Mutations in a minibinder against a Fusobacterium DUF739 protein

The target is a DUF739 domain-containing protein from Fusobacterium.

Target sequence: MINIDKLNGKIAENRLTREKLAKAMGISARGLSLKLKKGIFNNIEIEKLVQILKIENPMEIFFENFMS

Starting binder sequence: SATKRFAREKVGKVESMTYDELRKAFEELVKIVERDLAEVGGDEEEREFLEESLQGAQTLLAMMSIFGPSALSQHKERATHILRSIINA

Computed backbone of the complex, before any changes:
């Protein structure tokens, strides 16, 4: 399960709106909002999030409580 | 299901895989889960299982790309956990 709270915290730390983050990822703001609601990103999108948001410990965000 | 059948086939083989073999196995798992998702109807429990399976597989592929082959033993540990979780779900 993706830790959405920690992900949102990283977005805020980088002073990004959803619109600005979506632009950096090359997707629509609506597309990003849906992915954040579902908590499902493909591997390319996860790579972009780690890079853009400068995430040092990605497992903490993207692999928390997997099937628990 | 095809997802569980694939996981059962691969779980015992993970320890002997190269980095490239593990990556290809999980790329194939993603395709199988996506196919099962396309065929799931109104069964919400099966849809949720498949979506969690997809999330796990995509996350491992991303971590493999980010950390590379030097972390293969850690990738194998995560891969085994994912496959066992799928089998036992």

All structures and effects on binding described here come from computation, not from experiment.

1. The starting design is the first reference. Mutations F49->V and E52->G shorten two residues of binder helix 3 that both lie against target M67. The mutant is less likely to bind, by the model, and is set aside. V49 only grazes target F66, and G52 scarcely reaches target F63 and F66. Lost packing or glycine's poor helix propensity could be responsible, but the two mutations cannot be separated.

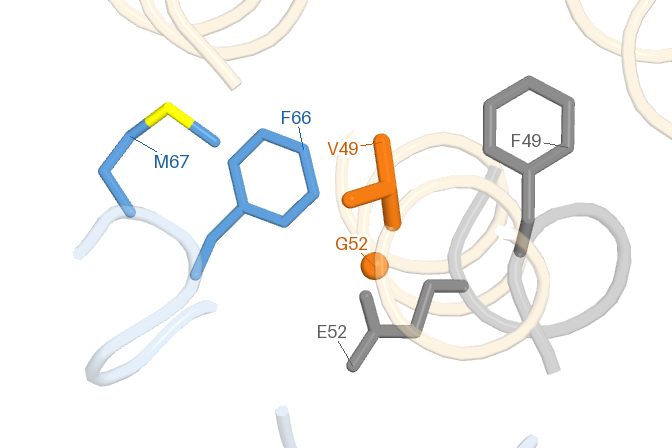
E52->G and F49->V near target F66 and M67, with old side chains gray, new ones orange and target residues blue. Only one of the repeated predictions is pictured each time, with dashes for its possible hydrogen bonds; the text goes by what most predictions agree on, which may be fewer bonds.

2. In helix 3, E52->R replaces the glutamate touching target M67, and Q58->Y replaces a glutamine that touches target N42 and hydrogen-bonds to N43. The pair is predicted to improve binding, and this mutant becomes the reference. R52 reaches target M1 and Y58 rests on target N42 and N43, while binder F49 and S85 leave target M67. A broad ring may compensate for the lost hydrogen bonds, although neither mutation can be credited alone.

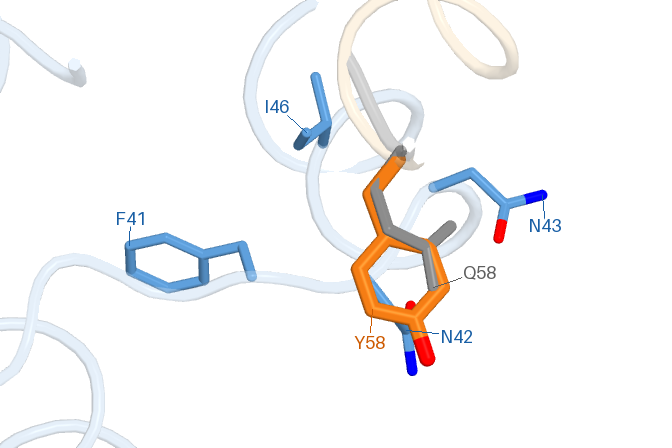
Q58->Y beside target F41, N42, N43 and I46.

3. A62->V enlarges a helix 3 alanine seated against N43 and I46 on a target helix. This is predicted to destabilize the complex greatly, so alanine stays. Valine additionally touches target E47, but the binder shifts, separating its L61 from target N43 and its S65 from target E47. The helices probably approach too closely here to admit a branched side chain.

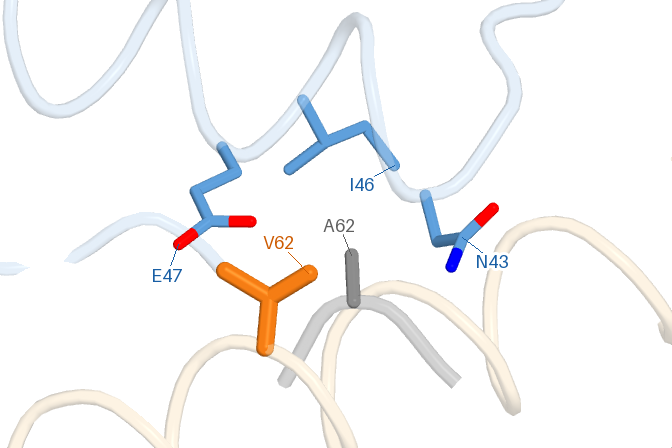
A62->V with target N43, I46 and E47.

4. L60->M alters a helix 3 residue that just brushes target F63, and S85->D alters a helix 4 residue touching target F66. Predicted binding is about the same, and the reference stands. M60 makes no consistent contact, and D85 remains against target F66. Binder R52 and T59 gain hydrogen bonds to the target backbone at N65 and F62, respectively, without evident benefit.

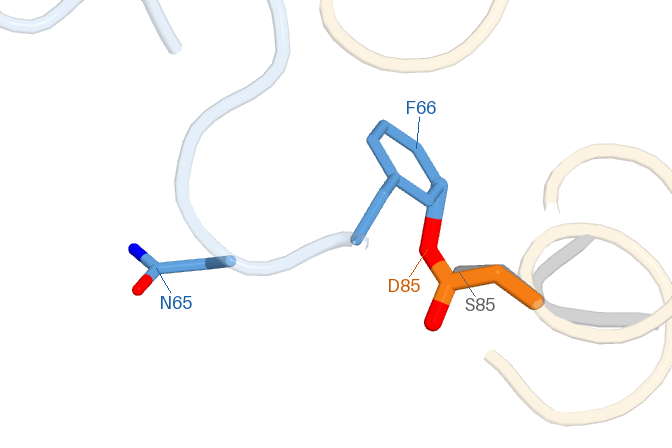
S85->D near target N65 and F66, with the old binder superposed on the new pose.

5. R78->A truncates a helix 4 arginine that leans on target M59. The mutation is expected to hurt and is not kept. Alanine still touches that methionine, and binder R52 gains contact with target F66. A methyl group presumably covers less of the nonpolar surface than the long aliphatic stem of arginine.

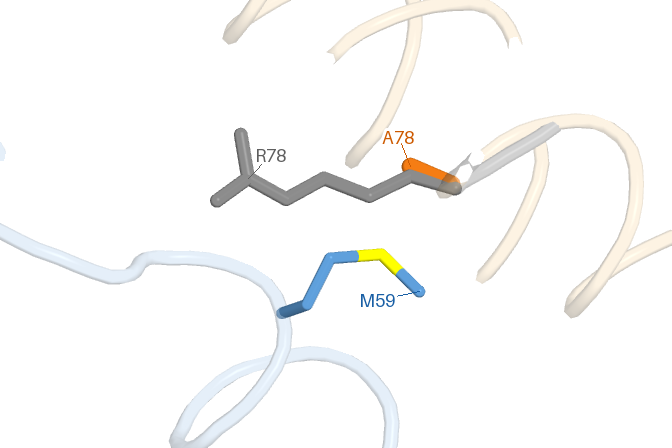
R78->A beside target M59, with the old binder superposed on the new pose.

6. Y58->H puts a smaller ring where the helix 3 tyrosine meets target N42 and N43. The mutant is expected to be a weaker binder, and tyrosine is retained. Histidine touches target N42 and hydrogen-bonds to N43, while binder T59 bonds to the backbone of target F62. Surface coverage seems to matter more here than added hydrogen bonds, which must compete with water.

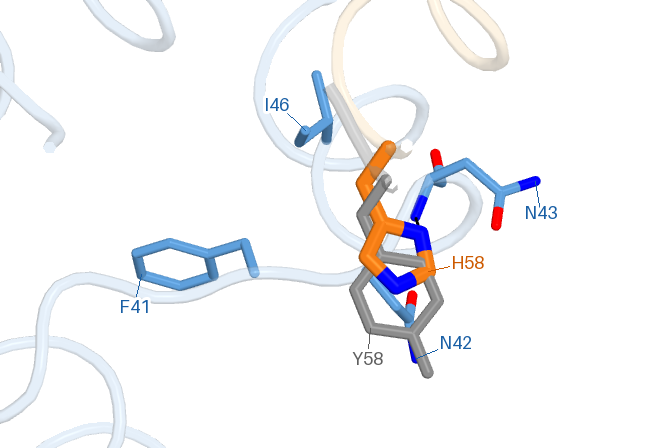
Y58->H among target F41, N42, N43 and I46.

7. Y58->Q removes the ring lying on target N42 and N43, while F67->L removes another helix 3 ring from target P58. Together they are predicted to impair binding severely, and both are discarded. Glutamine holds only target N42, leucine finds no lasting partner, and binder S65 loses its packing against target E47. The loss of aromatic surface is a plausible cause, though each mutation's share is unknown.

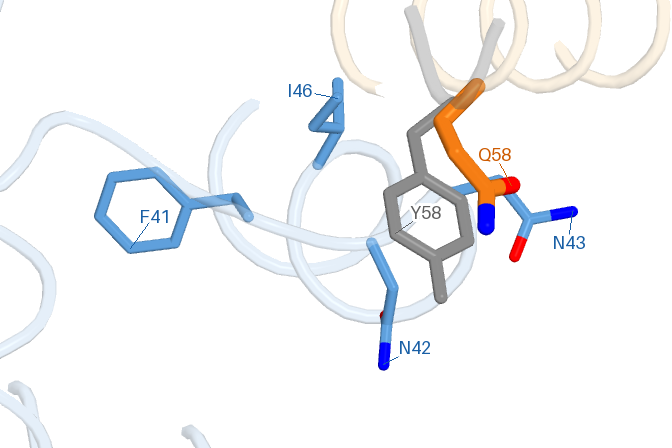
Y58->Q with target F41, N42, N43 and I46.

8. L54->I changes a helix 3 residue that has no persistent contact with the target. The model finds binding about as likely as before, leaving the reference in place. Isoleucine also stays clear of the target, which probably explains the tolerance.

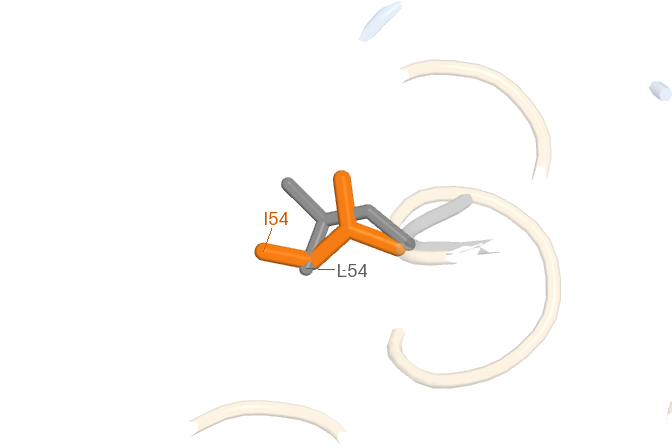
L54->I, with no target residue near enough to be shown.

9. S85->R places a long, positive side chain where the helix 4 serine touches target F66. Little effect on binding is predicted, and serine is kept. Arginine meets the same phenylalanine. Since aspartate is also tolerated in mutant 4, this position appears fairly indifferent to charge and size.

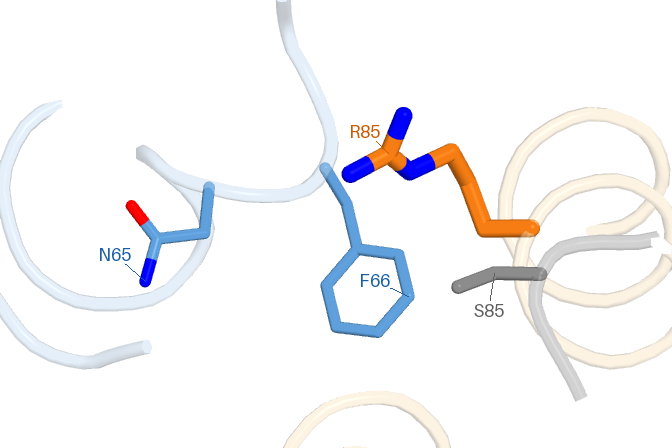
S85->R near target N65 and F66.

10. A62->Y introduces an aromatic ring at the helix 3 alanine facing target N43 and I46. By the model, the mutant is far less likely to bind, and it is dropped. The binder cannot be placed reliably on the target, so no new contacts can be described. Crowding is the likely reason, as with valine.

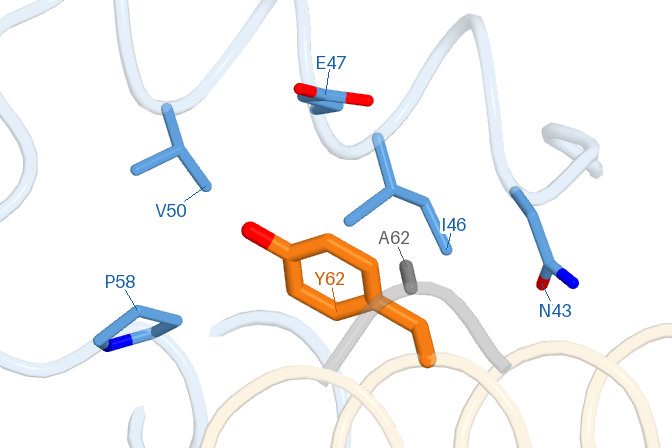
A62->Y with target N43, I46, E47, V50 and P58.

11. S65->A removes the hydroxyl from a helix 3 serine that touches and hydrogen-bonds to target E47. The predicted stability of the complex hardly changes, and the reference is retained. Alanine preserves the contact without the bond, suggesting that this hydrogen bond contributes little.

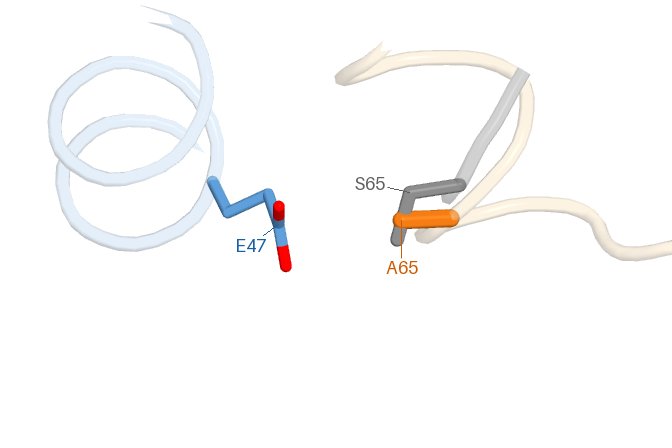
S65->A beside target E47.

12. Q55->N shortens a helix 3 glutamine that contacts target I2 and hydrogen-bonds to the backbone of F41 in a target loop. Weaker binding is expected, so glutamine remains. Asparagine bonds to the backbone of target F62 instead, and binder S85 picks up target M67. The extra methylene of glutamine seems necessary to carry the amide to the loop.

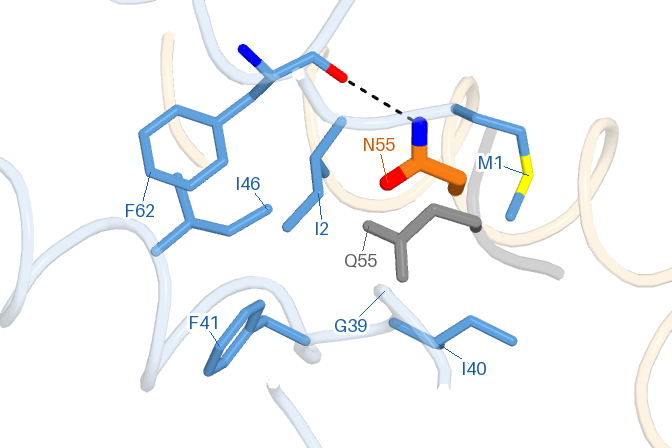
Q55->N amid target M1, I2, I40, F41 and F62.

13. I66->V trims a helix 3 isoleucine resting on target E47 and V50. The mutation is predicted to destabilize the complex and is not adopted. Valine keeps both partners, but binder R52 loses target M1 and binder I82 loses target F66. The shorter side chain may fill its site less completely.

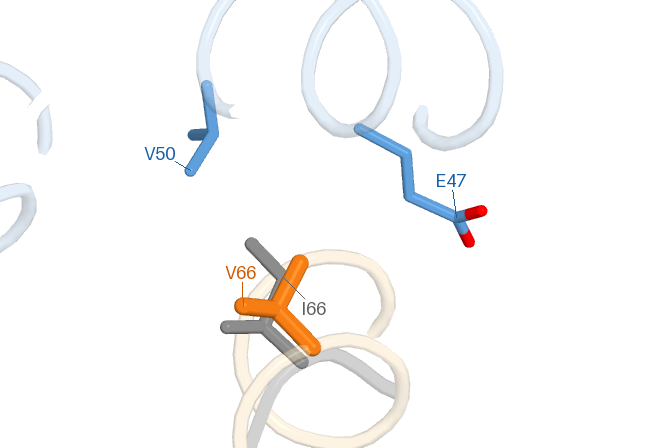
I66->V against target E47 and V50.

14. T59->S takes a methyl group from a helix 3 threonine adjoining target F62 and F63. This is expected to help, and the mutant becomes the reference. Serine keeps both contacts and hydrogen-bonds to the backbone of target F62, while binder Y58 gains target F41. Threonine makes the same bond in some earlier designs, so a closer fit may matter more than the bond itself.

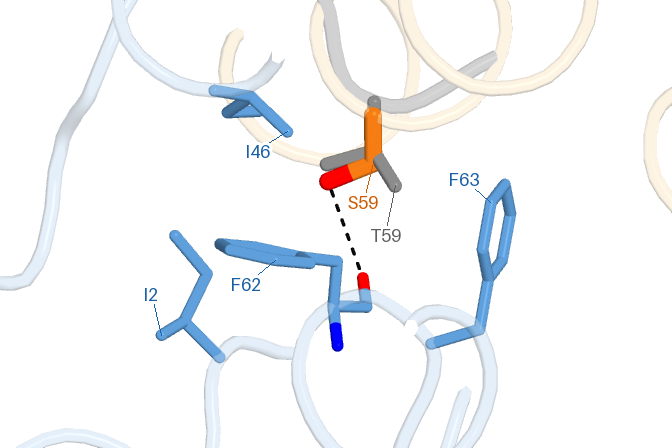
T59->S with target I2, I46, F62 and F63.

15. In helix 3, A62->Q lengthens the residue against target N43 and I46, and S65->N replaces the serine bonded to target E47. A much weaker binder is expected, and neither mutation is carried forward. No dependable bound arrangement emerges. Crowding at position 62 would agree with the valine and tyrosine mutants, but a contribution from N65 in the binder cannot be excluded.

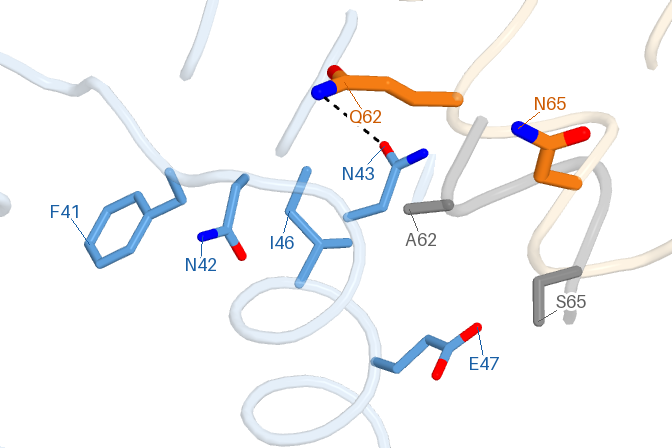
A62->Q and S65->N near target F41, N42, N43, I46 and E47.

16. I66->V recurs in the reference carrying S59, where the isoleucine contacts target V50. It is predicted to impair binding, and isoleucine stays. Valine touches the same residue, so the contacts do not explain the result, but the repeated loss suggests that the additional carbon is useful.

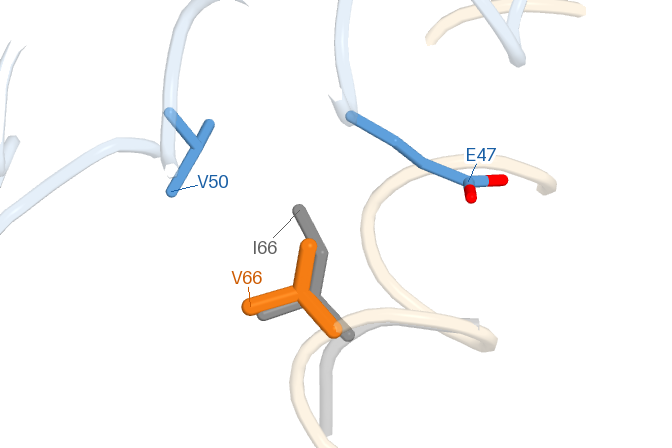
I66->V next to target E47 and V50.

17. R78->L removes the charge from a helix 4 residue now lying across target M59 and F63. The mutation is expected neither to help nor to hurt appreciably, and arginine is kept. Leucine maintains both contacts. Taken with the alanine mutant, this implies that nonpolar bulk matters more here than positive charge.

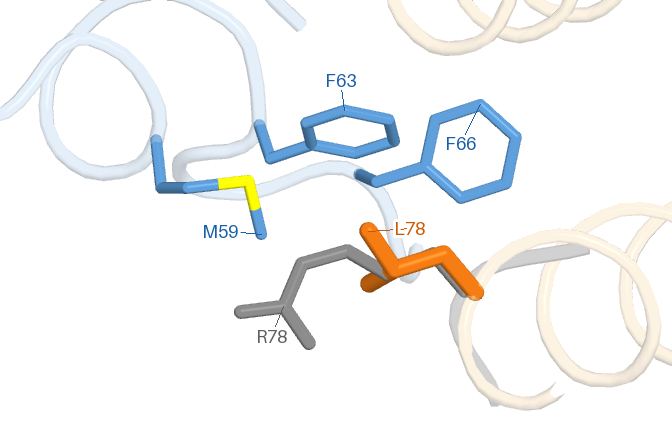
R78->L with target M59, F63 and F66.

18. M63->F replaces a helix 3 methionine nestled among target P58, M59, F62 and F63. The mutation is predicted to stabilize the complex and enters the reference. The new ring keeps all these partners, although binder S59 loses contact with target F63. A rigid aromatic group may fill this hydrophobic patch better than flexible methionine, something the contacts alone do not establish.

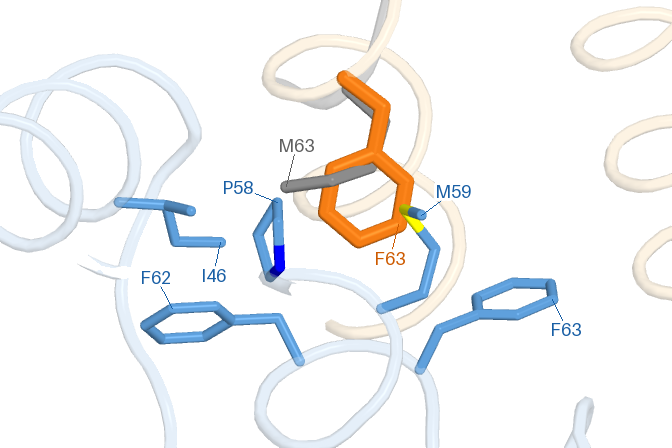
Binder M63->F among target I46, P58, M59, F62 and F63.

The best design overall is mutant 18, which carries E52->R, Q58->Y, T59->S and M63->F. It is expected to be a much stronger binder than the starting design, and its interface is predicted with confidence.

Final binder sequence: SATKRFAREKVGKVESMTYDELRKAFEELVKIVERDLAEVGGDEEEREFLERSLQGAYSLLAFMSIFGPSALSQHKERATHILRSIINA

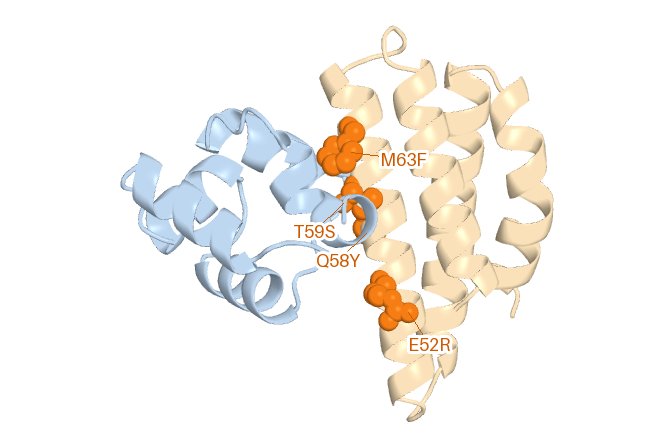
The final complex, with the target pale blue, the binder pale orange and side chains that differ from the start as orange spheres.

The predictions favor a binder whose helix 3 carries most of the interface, with large nonpolar groups over the target's hydrophobic surface. Phenylalanine is preferred to methionine at binder position 63, facing target P58, M59, F62 and F63, and isoleucine to valine at 66, facing target V50. Binder F67 borders the same patch, though it is never tested alone. Helix 4 adds H81 and I82 against target F66, and needs a substantial side chain at 78, where arginine and leucine serve similarly.

Toward the target's loops, the predictions favor glutamine at binder position 55 to reach the F41 backbone, and tyrosine at 58 to cover target F41, N42 and N43. Binder E51 forms a salt bridge with target K38 and binder R52 touches target M1, but their individual value is unknown. Where the chains appear closest, small binder residues are preferred, namely serine at 59 and especially alanine at 62, whereas positions 54, 60 and 85 tolerate the substitutions tried and 65 accepts alanine. By the model, the changes to avoid are enlarging 62, shortening 55, 58 or 66, cutting 78 back to alanine, and truncating 49 and 52 together.